# Fitting a minibinder to a basic loop of a bacterial DUF488 protein

The site on this bacterial DUF488 domain-containing protein posed a mixed chemical problem. A loop rich in arginine and lysine also held leucine, tryptophan and glycine, and a neighbouring helix added more polar side chains. A binder had to accommodate positive charge, nonpolar surface and backbone groups within one patch.

Target sequence: MQSIAMIRIKRTYDPPARTDGRRFLVERLWPRGVKKEEMEMHAWIKEVAPSTPLRQWYGHEPERWPEFRRRYEKELSENEAAWAPILEAARKGPITLLFSARDTERNSAVVLRDFLERRVSRTKRIETKASRRGSSSAVHARGRTAMVSKGHHSARH

Starting design, a minibinder of 74 residues: MPTLAEFEAEYERYREEFKTADVAGLIRIYNEAEALYNAVKDQAAELGDPELKQLAEKIDTFLENIQKILEAAE

Modelled complex:
């Protein structure tokens, strides 16, 4: 009951919602046609996106999806610094990972969400048992919401 | 406030940088030129200026080319 699955994914072009919580852009490239002053996000964390060689190799080929997932998970396991702030935020409240891909089922944000969800659950078990200090790193929510409407699907020419 | 000539000059600077850019440089050029594209497109629409519209289309194509290099996408 105390645990609510708190990591959503959403296209950058879909409208913001109050239930989004903190919004993180997890793409290496800025989404086409979206003005920076109109993007509602907490942070742009380019470093968490798949490496450029992996992205080029994947090329959004569906038959490569299982191997892409495996390789990207390996990159994530070796790059904790990039996703640690996202995980910290997820432990404090709802978050949304923003992505640009048209394929909503086979993209990097799906992999990142699943990767982080496994880690949020472990930490929640630890926190549930934690009357102890220092069992995990202290995690501090930076409270605020920047949820004001707007997301357009408008990237194409 | 920028003029067509000023926008064109900024675009041409990105095109020159593109000629020798590595992957990190291409990512930077893409992300910065996206801001230029949006500014040109907005001003073209506001003024109804066909030359600005044409420039926006050139920048759009340039950005698509860089994206294909970086993402090998369809």
């Amino acid at each position: 009951m105390q645990s609510i699955a708190m990591i959503r994914i959403k296209r950058t072009y879909d409208p913001p919602a109050r239930t989004d919580g903190r919004r993180f852009l997890v793409e290496r490239l800025w989404p086409r046609g979206v003005k920076k002053e109109e993007m509602e996000m907490h942070a742009w964390i380019k470093e968490v996106a798949p490496s450029t060689p992996l992205r080029q190799w994947y090329g959004h080929e569906p038959e490569r999806w299982p191997e892409f997932r495996r390789r990207y998970e390996k990159e994530l396991s070796e790059n904790e610094a990039a996703w640690a702030p996202i995980l910290e935020a997820a432990r404090k409240g709802p978050i949304t990972l923003l992505f640009s891909a048209r394929d909503t089922e086979r993209n990097s944000a799906v992999v990142l969400r699943d990767f982080l969800e496994r880690r949020v659950s472990r930490t929640k078990r630890i926190e549930t048992k934690a009357s102890r200090r220092g069992s995990s790193s202290a995690v501090h929510a930076r409270g605020r919401t920047a949820m004001v409407s707007k997301g357009h699907h408008s990237a194409r020419h | 406030m920028p003029t067509l000539a000023e926008f064109e000059a900024e675009y041409e600077r990105y095109r020159e940088e593109f000629k020798t850019a590595d992957v990190a440089g291409l990512i930077r050029i893409y992300n910065e030129a996206e801001a230029l594209y949006n500014a040109v497109k907005d001003q073209a629409a506001e003024l109804g200026d066909p030359e600005l519209k044409q420039l926006a289309e050139k920048i759009d194509t340039f950005l698509e080319n860089i994206q294909k290099i970086l993402e090998a996408a369809e």

All structures and effects on binding described here were computed, and none were measured. In the starting model, the binder's second and third helices faced the target loop from R28 to K35 and the helical target residues T52, R55 and Q56. Each mutant was built on the running best, initially the starting design, and compared with it.

## 1. N38D + D42E + E64D

N38D + D42E + E64D was expected to reduce affinity greatly, and no reliable complex emerged. On the binder's second helix, N38 had rested against target G33, and D42 had formed a salt bridge with target K35. Binder E64, on the third helix, had only grazed target R32. Extra negative charge might seem suited to a basic loop, but these replacements also changed the reach of two carboxylates. Their separate effects could not be resolved.

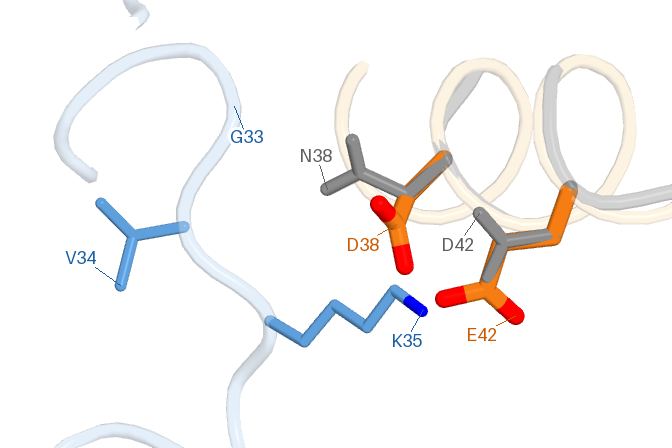
N38D and D42E on the earlier design's pose near target G33, V34 and K35, with old side chains gray, new ones orange and target residues blue. Here and below, any dashes link polar atoms that lie close in one sampled model; a bond that most other predictions lack is treated as absent in the text.

## 2. N31E + I69M + E71Y

Predicted binding was far weaker for N31E + I69M + E71Y, whose placement on the target was uncertain. Binder N31 had hydrogen-bonded to the backbone of target R28 and W30 and lain against target W44. Its amide could both donate and accept hydrogen bonds, whereas glutamate normally only accepts them. On the third helix, tyrosine removed the charge that had paired binder E71 with target R55, while binder I69 had bonded to target Q56 through its backbone. The lost donor and lost charge were both plausible causes.

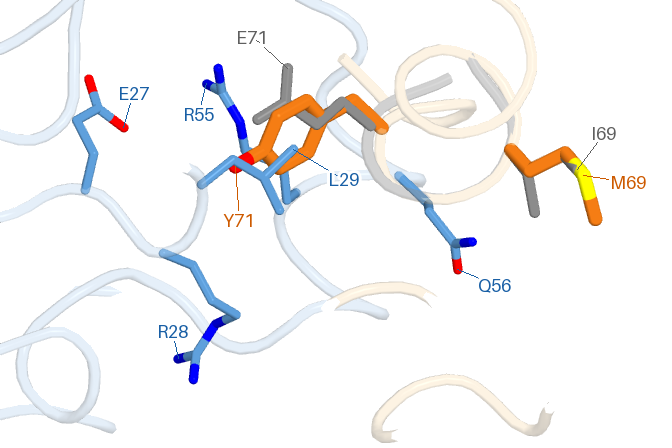
E71Y and I69M superimposed on the earlier design's pose, with target E27, R28, L29, R55 and Q56.

## 3. I27A + E34F + A73T

The calculation strongly disfavored I27A + E34F + A73T and gave no dependable binding arrangement. Binder I27 had packed against target R28 and L29, which alanine would struggle to reach. Binder E34, also on the second helix, had formed a salt bridge with target R32 and a hydrogen bond to the backbone of target G33. A phenylalanine side chain could make neither. Binder A73 had lacked a consistent contact, so the other two replacements seemed likelier explanations.

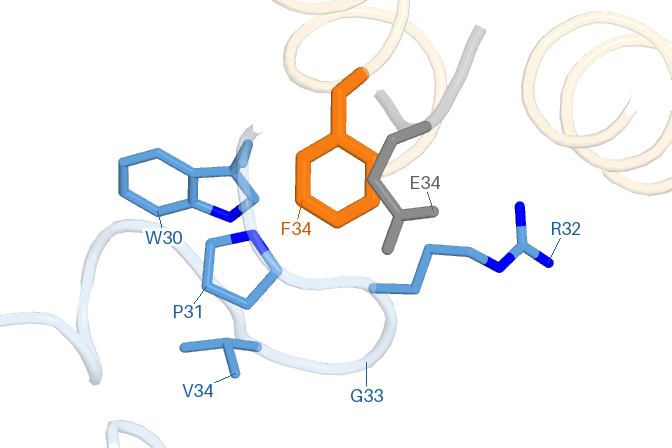
E34F beside the target loop from W30 to V34.

## 4. I27L + A72Q + E74F

I27L + A72Q + E74F gave much weaker predicted binding and no trustworthy pose. Leucine kept the nonpolar character of binder I27 but changed its branching against target R28 and L29. Glutamine added bulk where binder A72 had met target Q56. At the binder's C-terminus, phenylalanine removed the like-charge approach of E74 to target E61, which should have been helpful in principle. The contacts did not single out a cause.

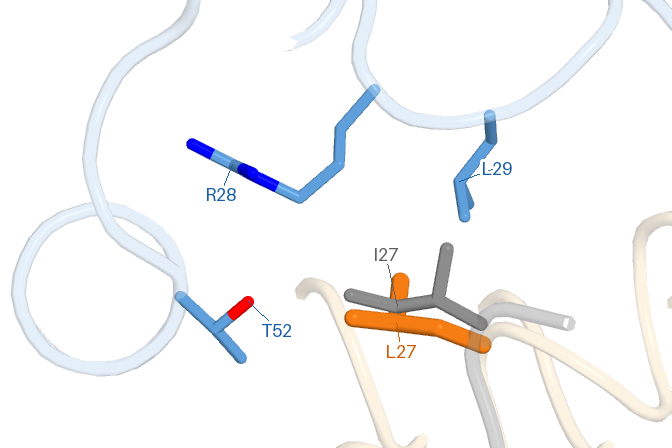
I27L with target R28, L29 and T52.

## 5. L63R + I69F + A72E

A large loss of affinity was expected for L63R + I69F + A72E, which could not be placed with confidence. Binder L63, on the third helix, had packed against target R32, so arginine there would bring two positive charges together. The other replacements enlarged binder positions 69 and 72, both of which had contacted target Q56. Repulsion or crowding could have been responsible.

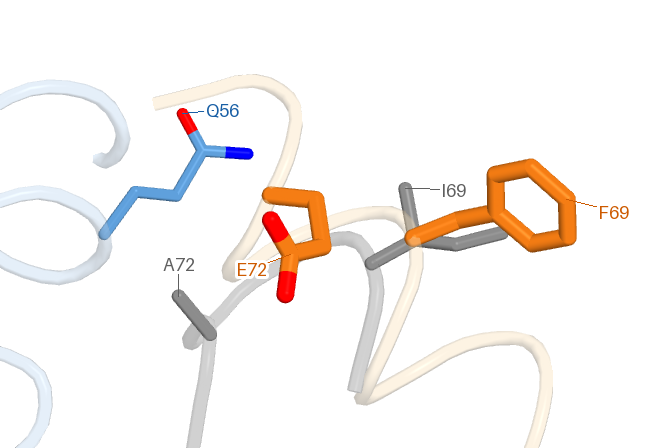
A72E and I69F overlaid on the earlier design's pose next to target Q56.

## 6. D60E

D60E alone was strongly disfavored by the calculation, leaving no well-defined complex. Binder D60, on the third helix, had formed a salt bridge with target R32. Glutamate preserved the charge and added only a methylene group. The result suggested that this position needed the shorter reach or lower flexibility of aspartate as well as its charge.

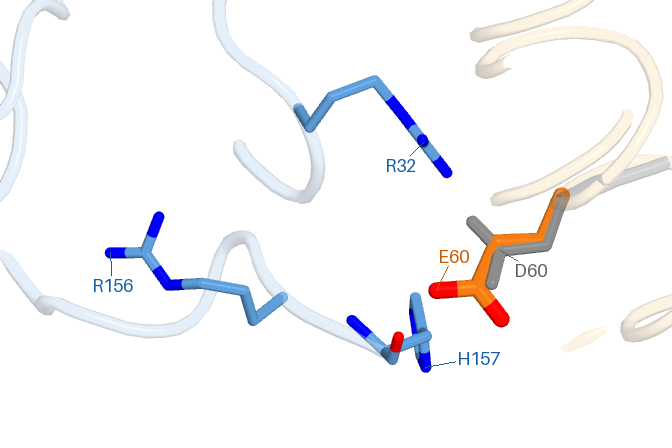
D60E placed on the earlier design's pose, with target R32, R156 and H157.

## 7. I27V + D60E + L70V

For I27V + D60E + L70V, predicted binding was again far weaker and the pose unreliable. Binder I27 and L70 had met target L29 from different helices, and the smaller valines might have loosened that packing. However, D60E had already produced a large predicted loss by itself, so this mutant said little about either valine.

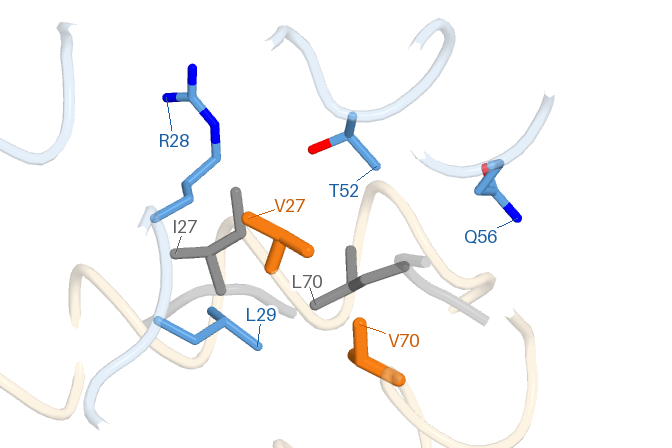
I27V and L70V with target R28, L29, T52 and Q56.

## 8. A24E

A24E was expected to enhance affinity and became the running best. Neither alanine nor glutamate at this position on the binder's second helix made a persistent contact with the target. Longer-range attraction to the basic site was possible, but the contacts did not explain the gain.

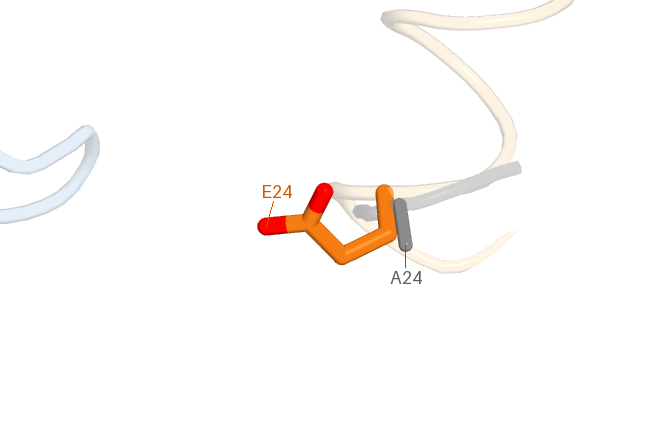
A24E, with no target residue close enough to be drawn.

## 9. N31S + E32S + I69A

N31S + E32S + I69A was predicted to bind far more weakly than the running best, with no convincing pose. Serine kept a polar group at binder position 31 but was probably too short to reproduce the asparagine's bonds to the backbone of target R28 and W30. Binder E32 had made no regular contact, and alanine could in principle retain the backbone bond from binder I69 to target Q56. Suspicion fell on N31S, although it was not tested alone.

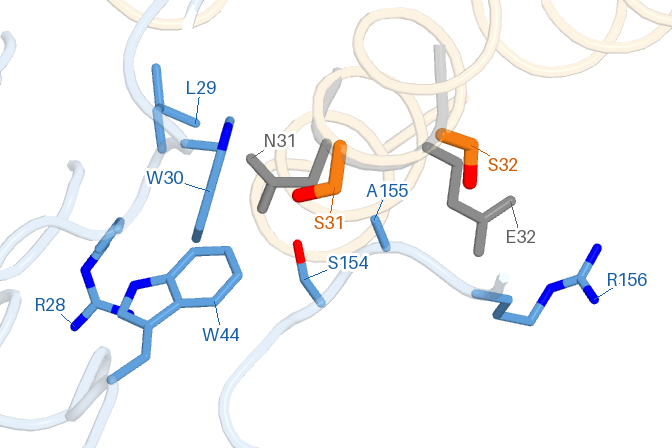
N31S and E32S mapped onto the earlier design's pose, with target R28, L29, W30, W44 and S154 to R156.

## 10. E74D

E74D left predicted binding essentially unchanged, and the running best was retained. In this background, neither acid at the binder's C-terminus engaged the target consistently. Shortening the side chain apparently had little to disturb.

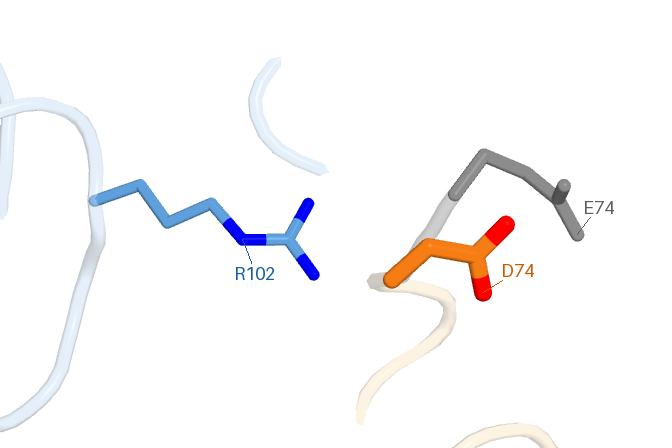
E74D near target R102.

## 11. V23A + N31H + E64I

V23A + N31H + E64I was expected to reduce affinity sharply, and its position on the target was unresolved. Alanine trimmed binder V23, which had packed against target T52, and isoleucine removed an acid at the fringe of target R32. Histidine put a ring where binder N31 had bonded to the target backbone. Every mutant that altered N31 had fared badly in the calculation, consistent with a need for its compact amide, but each had carried other replacements too.

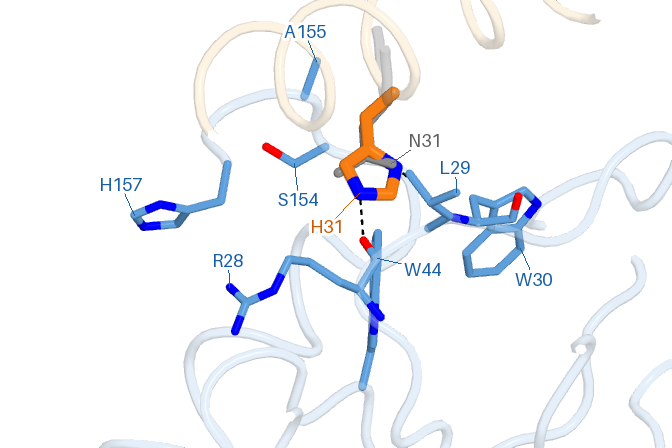
N31H with target R28, L29, W30, W44, S154, A155 and H157.

## 12. Y30A

Predicted binding was weaker with Y30A. Binder Y30 had packed against target L29 and R32, whereas alanine only brushed L29. New contacts appeared elsewhere: binder N31 met target L29, binder E64 formed a salt bridge with target R32, and the backbone of binder L70 bonded to target Q56. These evidently did not compensate, suggesting that position 30 needed enough bulk to reach both target side chains.

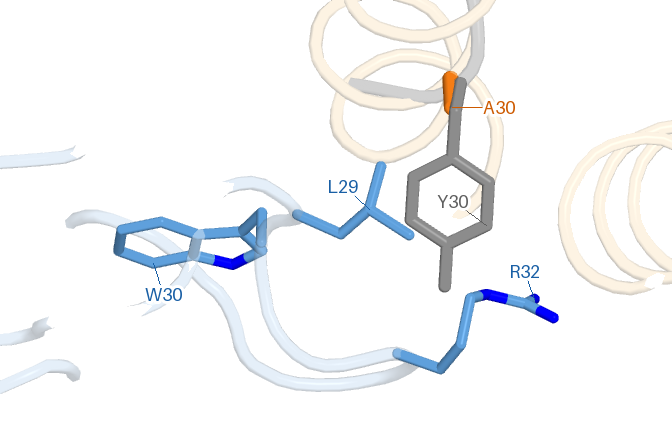
Y30A opposite target L29, W30 and R32.

## 13. E32D

The calculation was indifferent to E32D, and the replacement was not kept. Binder E32, on the second helix, had made no lasting contact, while aspartate touched R156 near the target's C-terminus. That contact lay outside the main site and brought no evident benefit.

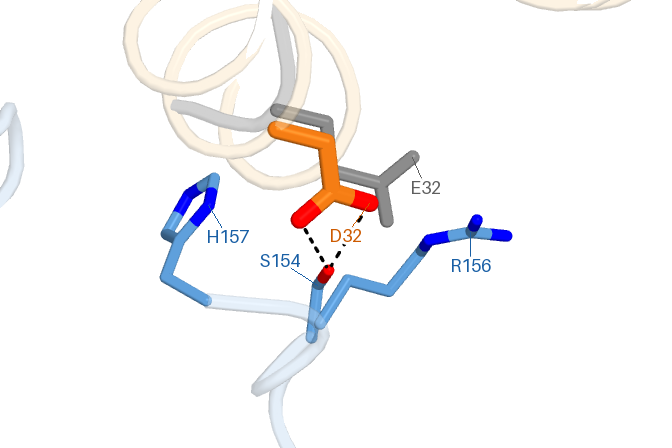
E32D with target S154, R156 and H157.

## 14. Y30M + N38W + A73L

Y30M + N38W + A73L was favored by the calculation and became the running best, with A24E retained. Methionine at binder position 30 preserved the packing against target L29 and R32, suggesting that a long nonpolar side chain could stand in for the aromatic ring. Binder N38 had only skimmed target G33, V34 and K35 in the preceding model, but tryptophan packed against that whole stretch. Its broad ring plausibly suited the open backbone around the glycine. Binder L73 made slight contact with target Q56, where alanine had made no steady one.

Elsewhere, binder E24 gained a salt bridge with target R28, and binder E34 came to rest against target W30. The improvement could not be assigned to any single replacement.

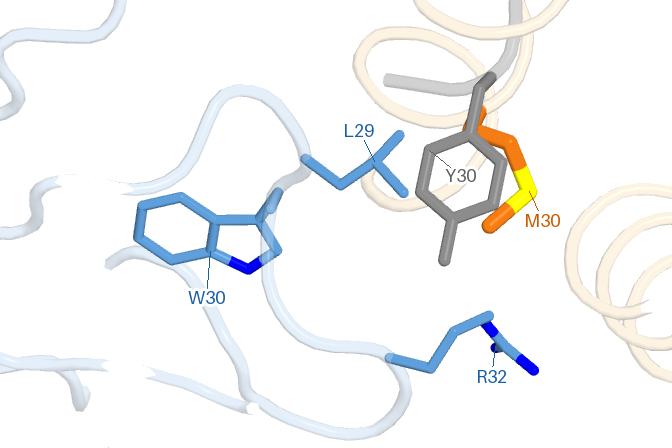
Y30M against target L29, W30 and R32.

## 15. E74D

In the new background, E74D was expected to reduce affinity and was dropped. Binder E74 had by now settled against target R55 and H60, with a hydrogen bond to H60. Aspartate still touched H60 and formed a salt bridge with R55, but lost the hydrogen bond. Its shorter side chain may have covered this surface less well. A replacement that had been neutral in mutant 10 thus carried a predicted cost once the terminus was engaged.

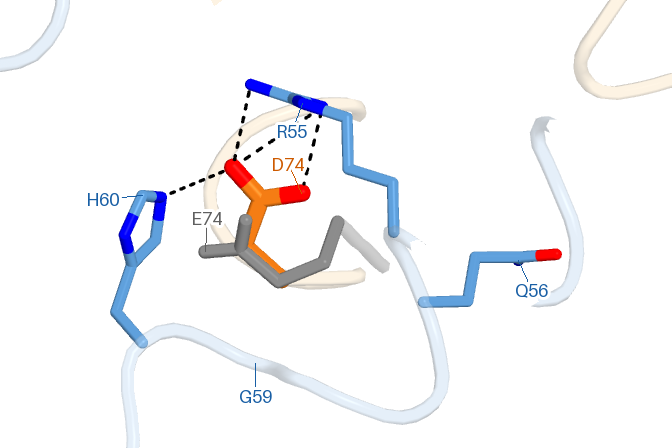
E74D with target R55, Q56, G59 and H60.

## 16. E74W

Predicted binding was stronger with E74W, which became the running best. In place of the glutamate's contacts with target R55 and H60, tryptophan packed against target R28, L29, T52 and R55, and its backbone hydrogen-bonded to R55. The indole thus spanned the target's loop and helix, offering a flat nonpolar face that suited both leucine and arginine. Together with mutant 15, this suggested that surface coverage mattered more here than negative charge or the bond to H60.

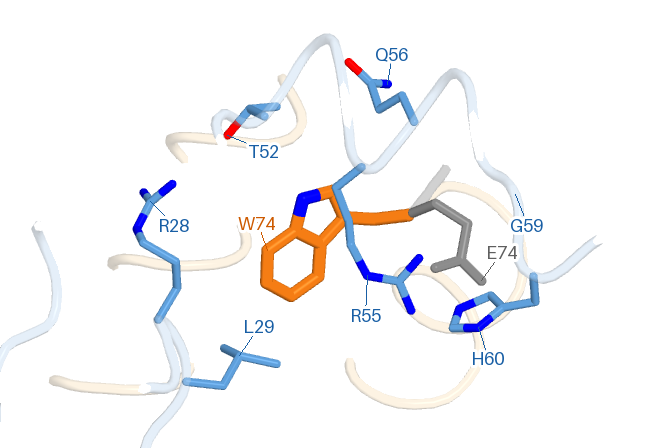
E74W among target R28, L29, T52, R55, Q56, G59 and H60.

## The final design

The best design overall carried A24E + Y30M + N38W + A73L + E74W. The calculation favored it over the starting design by a wide margin, and its interface was predicted with confidence.

Final sequence: MPTLAEFEAEYERYREEFKTADVEGLIRIMNEAEALYWAVKDQAAELGDPELKQLAEKIDTFLENIQKILEALW

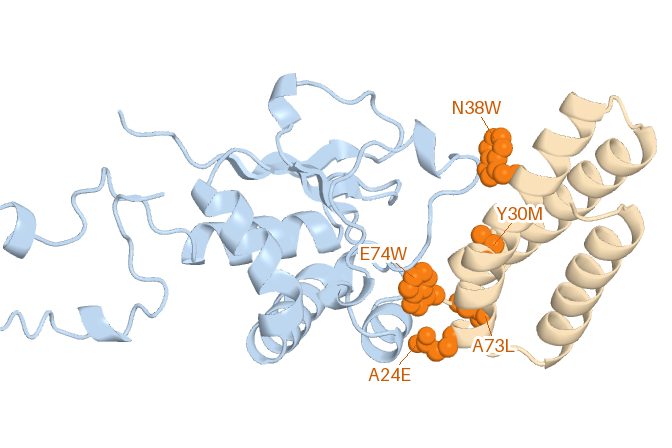
The final complex, with the target pale blue, the binder pale orange and side chains that differ from the start as orange spheres.

## What the predictions favored at this site

The predictions favored well-placed acids around the target's basic residues. Target R32 formed salt bridges with binder E34, D60 and E64, while binder M30, L63 and Q67 packed against it. Binder E24, D42 and E71 paired with target R28, K35 and R102, respectively. Binder N31 supplied a compact amide for the backbone of target R28 and W30.

The favored design also covered the site with nonpolar side chains. Binder I27, M30 and L70 surrounded target L29, and binder V23 met target T52. Binder W38 lay over target G33 to K35, and binder W74 joined the loop and helix contacts, although only W74 was tested alone.

The clearest replacements to avoid were glutamate at binder position 60, alanine at 30 and aspartate at an engaged position 74. Combined mutants also argued, less directly, against replacing binder N31, removing the charge of binder E34, altering binder I27 or placing a positive residue beside target R32. Overall, the predictions favored keeping the polar contacts around the loop at their original reach and adding broad nonpolar contact at the edges of the site.